The starting design was a 63-residue, three-helix minibinder that lay across several strands of the chemotaxis protein CheW from Planctomycetia. All structures and binding outcomes here were computed, and none was measured.

Target sequence: MTSNNSTAVIDETQTTQYVTFYVGKLLIGLPIDQVQEINRHFDVTQVPHADASIRGVINLRGEVVSVLDLPKILGFGPAEVTRTSRNVIIHHLGERIGLIVDDIADILPIPKNEIRIAPANVKGVEGRFFRGVYTTNTQIAVILDVSETLATDSNASQT

Starting design: MSLSYEEKYEKFKKKYEKYIKETKDKEKKKLYLRIVIGMFDDDDPDMIEIYKKLLKRVEEEFQ

A model of the two together, with the target as the first chain:
Amino acid sequence: MTSNNSTAVIDETQTTQYVTFYVGKLLIGLPIDQVQEINRHFDVTQVPHADASIRGVINLRGEVVSVLDLPKILGFGPAEVTRTSRNVIIHHLGERIGLIVDDIADILPIPKNEIRIAPANVKGVEGRFFRGVYTTNTQIAVILDVSETLATDSNASQT
Amino acid sequence: MSLSYEEKYEKFKKKYEKYIKETKDKEKKKLYLRIVIGMFDDDDPDMIEIYKKLLKRVEEEFQ
């Protein structure tokens, strides 16, 4: 009737590959299946009245893609584009979104059962931006909650 | 210009193959190629040619 034992064991040990990248000193990851490409297209078109977290839009092969200033959202200040900067294009809830990051790291295999609840603060960033954290002897990688980055409340004197 | 085409090809291929060794899914292999090219200089003509070559190999593998 049910095969709970075999399914539970497999799901608990299954690894997922994460594309990882830096914003400041923070190592951030996203599931590789959520990432569509990585490029260096930073020549955005400004969008009047857009949320302050939106840097602008780009035309990516005929599709308009909003580009978020992830360093700004996470509290590091506006992104400073350098030679190592990248635009990480992700798919989120039927939309394509660009995330400006400071440097690409690597693709990191993470076992599902080793992702812990994110603490309230990771390296000066509020834990609400993360779905979880993966810690090894040498590094901490946080898993980005894209919905929280999009839901950033720019309520400073909006009302 | 510090690397030859062959050196770029081997670095790209080595990184790419590391990521696909556990998948037989054509679309996942193509996705990994698009991600890996972004980890290199994606406007370098050599890297573009390497990407196209490996993409064609993936397409032929699944015909």

On the binder's first helix, K15 and K18 formed salt bridges with target D106, while Y19 hydrogen-bonded to it and rested on target I107. On the second helix, L31, Y32, I35 and M39 covered a largely hydrophobic patch, and the G38 backbone hydrogen-bonded to target R86. In the following loop, D41 and D43 paired with target R40. Throughout, CheW residues are marked as the target's, and all others belong to the binder.

The first variant was R34Y/D41E/L55M. R34 had grazed target Q36, E37 and I38, D41 had paired with target R40, and L55, on the third helix, had no stable contact. Against the starting design, predicted affinity fell. The variant could not be placed reliably, leaving the cause unclear.

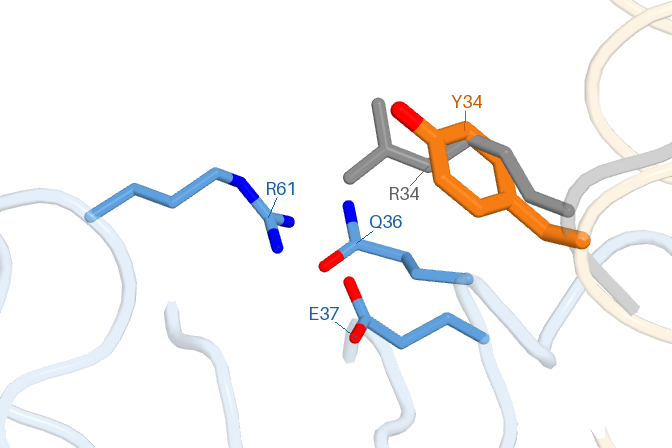
R34Y near target Q36, E37 and R61, with the old side chain in gray, the new one in orange and target residues in blue. In every panel, a dashed line is a polar contact in that particular model; the text goes by what most predictions agree on, which may be fewer bonds.

Y32E/R34Y/F40L replaced Y32, which hydrogen-bonded to target Q17 and lay against target I32, along with the lightly engaged R34 and F40. It impaired predicted binding and gave no dependable pose. A charge beside a hydrophobic target residue may have been costly, though that mutation was not isolated.

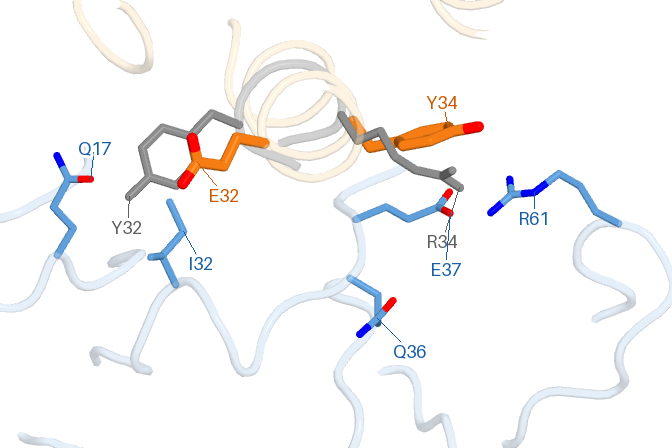
R34Y and Y32E near target Q17, I32, Q36 and E37.

T23V altered a loop residue with no lasting target contact. With it, predicted binding improved, and the variant became the running best. V23 also stayed off the target, but Y32 gained packing against target I107. Swapping a hydroxyl for a methyl may have adjusted how the first two helices sat.

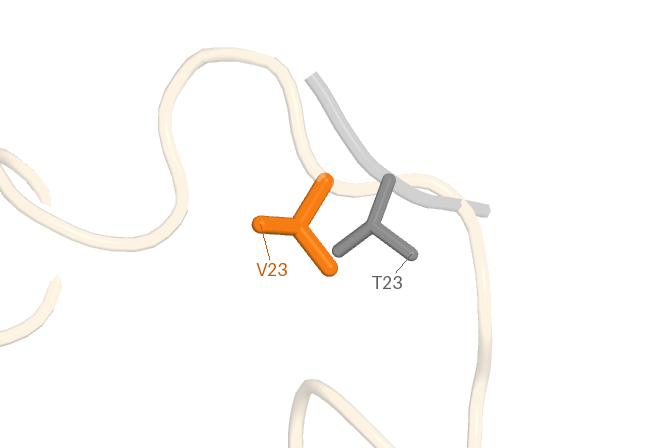
T23V, with no target residue close enough to draw.

Y19R/F40E/D42E changed the tyrosine on target D106 and I107, plus F40, which brushed target R86, and D42, which brushed target I38, N39 and R40. Relative to the running best, predicted affinity dropped sharply. No reliable pose emerged, so the loss of aromatic packing was only one possible cause.

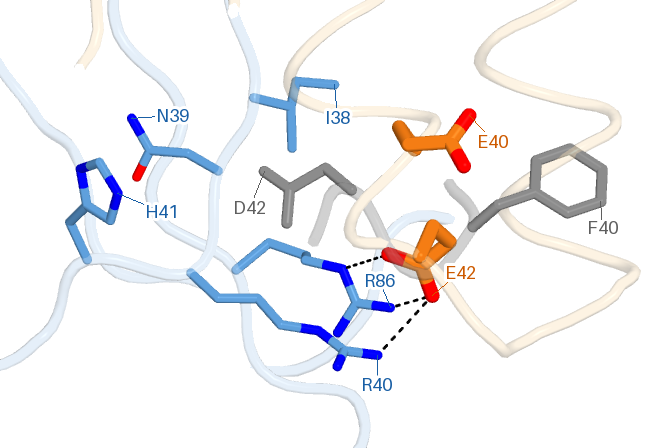
D42E and F40E near target N39, R40 and R86.

K18H/D41Q/D42W replaced K18, which had no stable contact in this running best, the D41 partner of target R40, and the loosely engaged D42. It impaired modelled binding. W42 settled against target N39 and H41, but Q41 hardly reached target R40 and H18 stayed free. The added packing apparently could not repay the lost charge pairing.

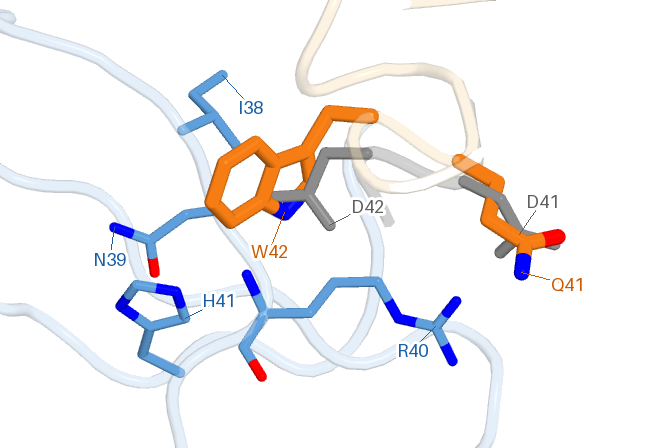
D42W and D41Q near target N39, R40 and H41.

Y19R/D41E altered the residues holding target D106 and I107 at one end of the site and target R40 at the other. With this pair, predicted binding weakened greatly, and the placement was uncertain. Both Y19R variants had now fared badly, suggesting that the tyrosine mattered, although each carried other mutations.

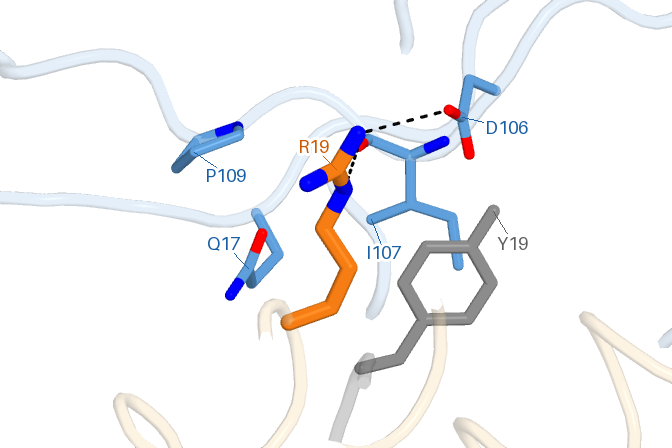
Y19R near target Q17, D106, I107 and P109.

In L31H/I37L/F62Y, only L31 had held a steady contact, against target Q36. Compared with the running best, predicted affinity rose greatly, and all three mutations were carried forward. H31 lay against target I32 and hydrogen-bonded to the backbone of target V35, while L37 and Y62 stayed off the interface. R34 traded a backbone hydrogen bond at target Q36 for a salt bridge with target E37, near the like-charged target R61. I35 exchanged target V19 for target E37, and K28 lost a salt bridge with target D33. Histidine's ability to both pack and hydrogen-bond was a plausible cause, but the other mutations may have helped through the fold.

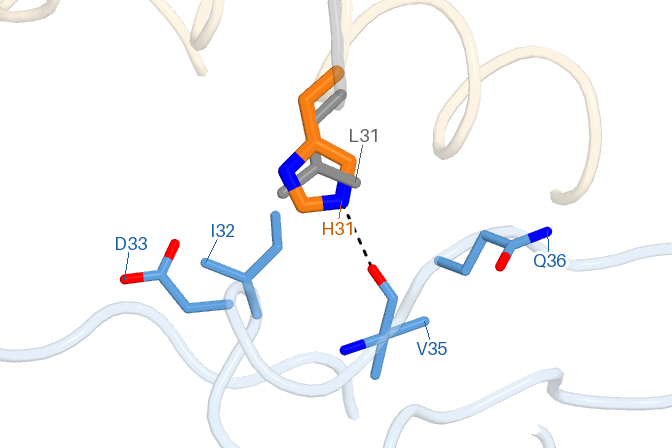
L31H near target I32, D33, V35 and Q36.

K18A/D41L/D42K came next. By now K18 paired with target D106, D41 paired with target R40 and R86, and D42 rested on target N39. The variant severely impaired predicted binding. L41 merely leaned on target R40, A18 and K42 held nothing, and the F40 backbone lost its bond to target R86. Removing complementary charges and adding lysine near arginines probably both hurt.

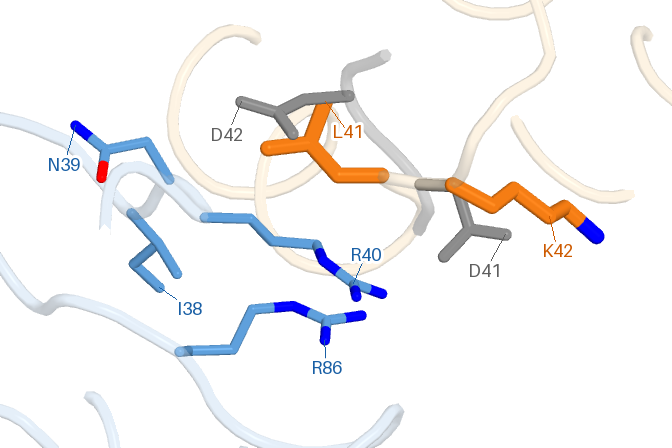
D41L and D42K near target N39, R40 and R86.

R34H alone replaced the arginine that paired with target E37 beside target R61. With it, predicted binding held about steady, and the mutation was not kept. H34 still lay against target E37. Losing an attraction and a repulsion together may have roughly cancelled out.

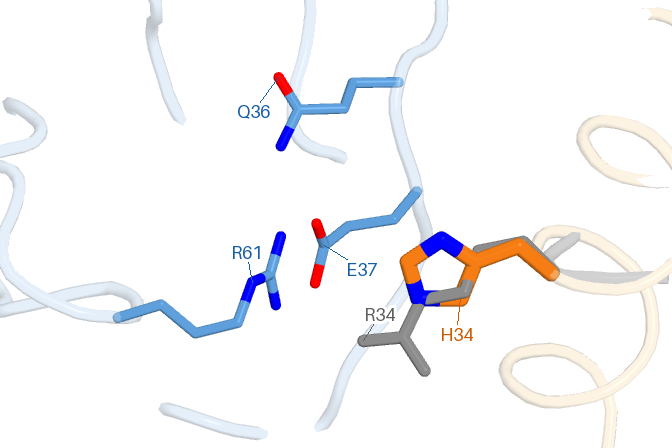
R34H near target Q36, E37 and R61.

H31Y/M39R changed the histidine on target I32 and V35 and the methionine nestled against target I104 and I107. With the running best as the baseline, predicted affinity fell steeply, and no trustworthy pose remained. Burying a charge among isoleucines would be unfavorable, but the larger ring at position 31 could also have contributed.

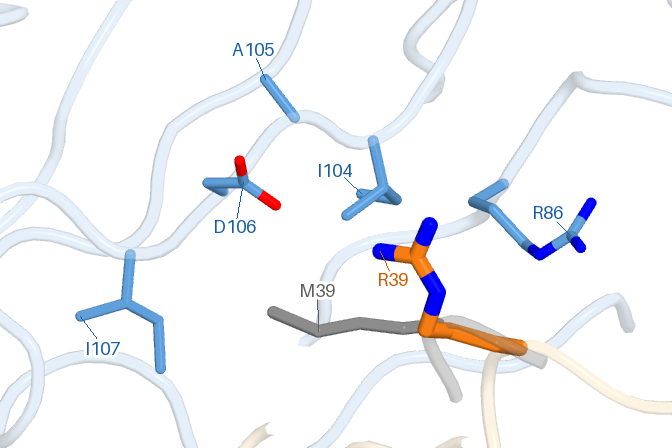
M39R near target R86, I104, D106 and I107.

I35R replaced a central residue touching target I32, V35 and E37. This lone mutation was worth a look because it greatly impaired predicted binding. The variant had no reliable placement, but a long, charged side chain probably did not suit this largely hydrophobic spot, even with target E37 nearby.

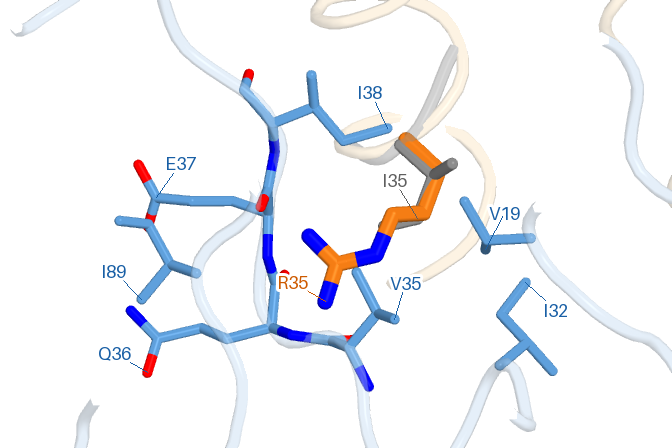
I35R laid onto the earlier design's pose, near target V19, I32, V35 and E37.

Y19W/R34A removed the tyrosine bonded to target D106 and the arginine paired with target E37. With these mutations, modelled binding weakened sharply. W19 spread over target Q17, I107 and P109 without the hydrogen bond, and A34 lost contact. Broader aromatic packing seemingly could not replace what the two original side chains had supplied.

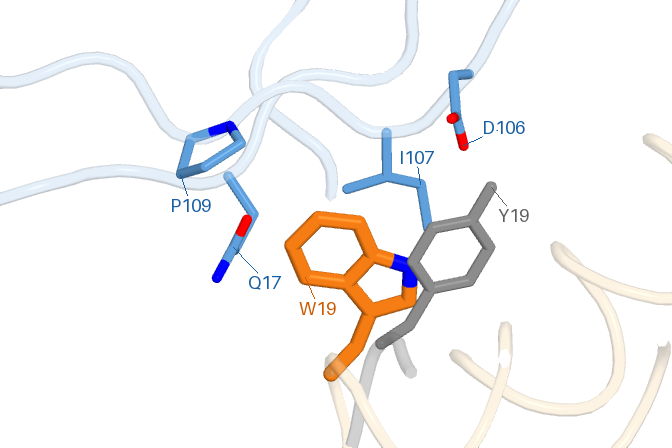
Y19W near target Q17, D106, I107 and P109.

Y32N/R34S shortened the residues lying on target Q17, I32 and I107 and on target E37, respectively. Against the running best, predicted affinity was much lower. N32 retained only target I32, and S34 skimmed target Q36. The binder shifted, losing the salt bridges from K18 to target D106 and from D41 to target R86. Small polar residues may have left the second helix poorly supported.

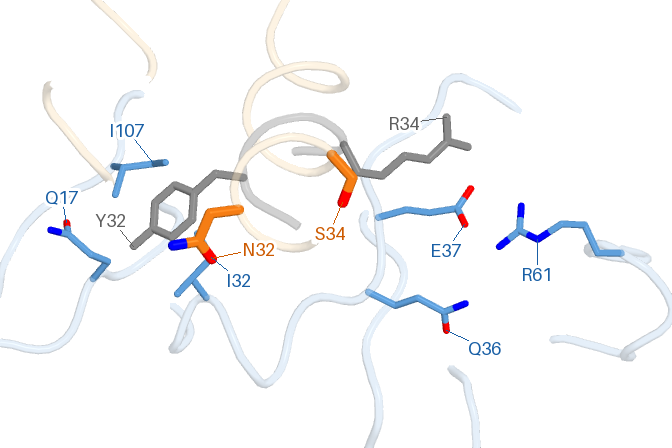
Y32N and R34S near target Q17, I32, E37 and I107.

H31I/D41T replaced the histidine bonded to the backbone of target V35 and the aspartate paired with target R40 and R86. It strongly impaired predicted binding. I31 rested on target Q36, as leucine once had, and T41 made only a backbone hydrogen bond to target R40. Y32, I35 and F40 also lost contacts. Either missing polar interaction could have loosened the interface.

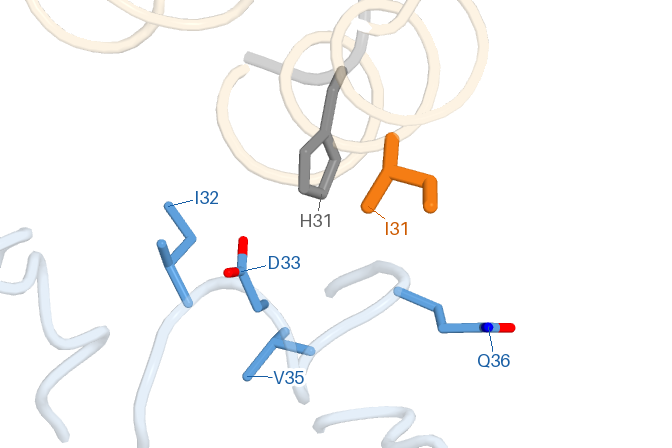
H31I near target I32, D33, V35 and Q36.

Y32L/R34H changed the tyrosine on target Q17, I32 and I107 and the arginine on target E37. With this pair, predicted binding improved, giving a new running best. L32 kept target Q17 and I32, H34 kept target E37, and Y19 gained a backbone hydrogen bond to target Q17. Meanwhile, I35 lost target I32 and D41 lost its bridge to target R86. Since R34H alone had been neutral, the gain likely came from leucine, alone or together with histidine. A smaller side chain that remained hydrophobic may have let the first helix settle closer.

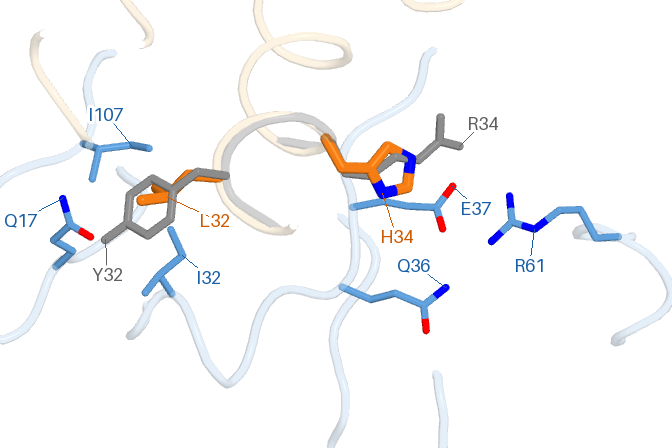
Y32L and R34H near target Q17, I32, E37 and I107.

G38M/M39Y enlarged two residues whose backbones bonded to target R86, with M39 also covering target I104, D106 and I107. Relative to the running best, predicted affinity dropped greatly. No dependable pose was found, though crowding where the helix approached the target was a reasonable guess.

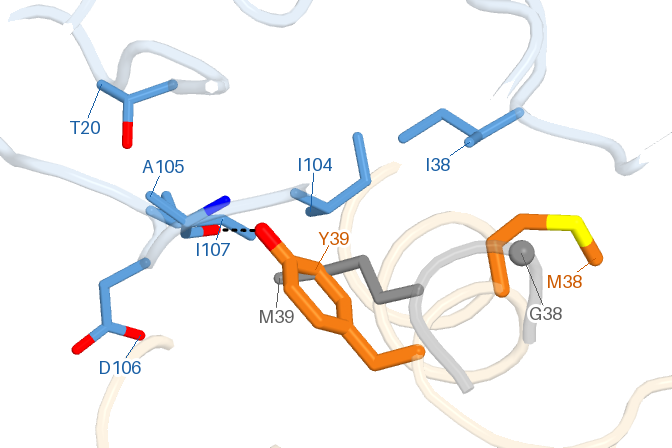
M39Y and G38M near target I38, I104, D106 and I107.

F40E/D41Y altered F40, whose backbone bonded to target R86, and D41, still paired with target R40. It impaired computed binding. E40 made no lasting contact, Y41 took up a backbone bond to target R86, and D42 left target N39. D43 now paired with target R40, which may have compensated only in part.

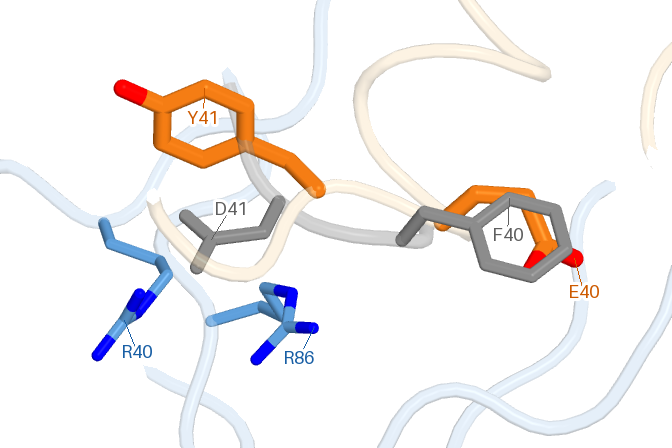
D41Y and F40E near target R40 and R86.

Y19L/D41E replaced the tyrosine hydrogen-bonded to target Q17, D106 and I107 and lengthened the acid facing target R40. With it, predicted binding weakened greatly. L19 lay against target I32 and I107 without those bonds, and E41 scarcely met target R40. K15 took over from K18 at target D106 and D43 paired with target R40, while H31 and M39 lost contacts. Preserving only hydrophobicity and charge was apparently not enough.

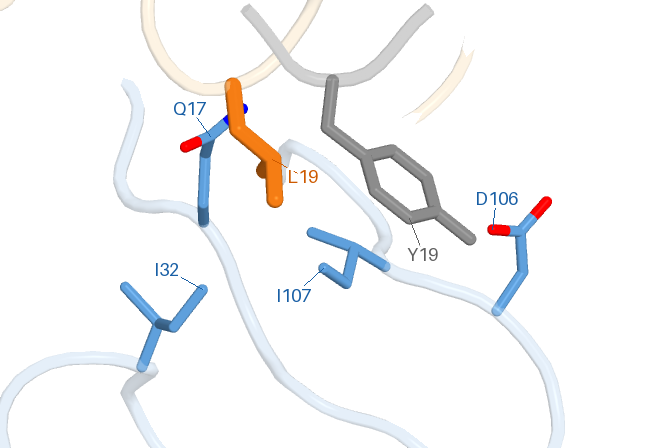
Y19L near target Q17, I32, D106 and I107.

The best design overall was T23V/L31H/Y32L/R34H/I37L/F62Y. It had a confidently modelled interface and was predicted to bind far better than the start.

Final design: MSLSYEEKYEKFKKKYEKYIKEVKDKEKKKHLLHIVLGMFDDDDPDMIEIYKKLLKRVEEEYQ

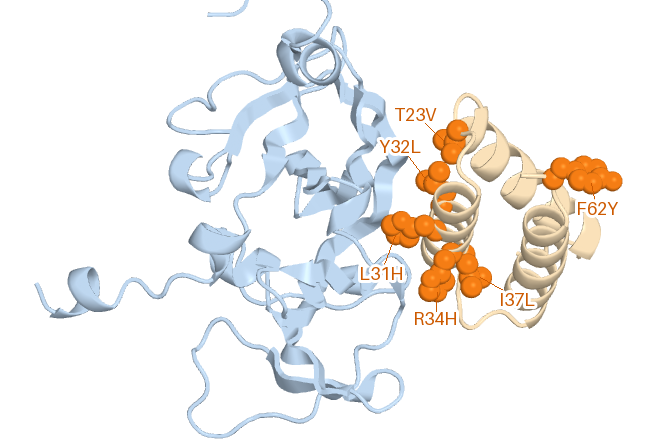
The final complex, with the target in pale blue, the binder in pale orange and side chains that differ from the start as orange spheres.

The predictions favored a hydrophobic center bordered by well-placed polar groups. In the center, that meant L32 against target Q17 and I32, I35 against target V35 and E37, and M39 against target I104 and I107, with a small G38 and the backbone of positions 38 to 40 meeting target R86. Around it, they favored tyrosine at 19 for both packing and hydrogen bonds, lysine at 18 opposite target D106, histidine at 31 reaching the backbone of target V35, and aspartates at 41 and 42 by target R40 and N39. Position 34 accepted arginine or histidine against target E37, and valine at 23 helped from outside the interface.

The predictions argued most directly against arginine at 35. On the less certain evidence of combined mutations, they also disfavored replacing Y19 or D41, adding bulk or charge at 38 and 39, putting acidic or small polar residues at 32, and shrinking 34 to alanine or serine.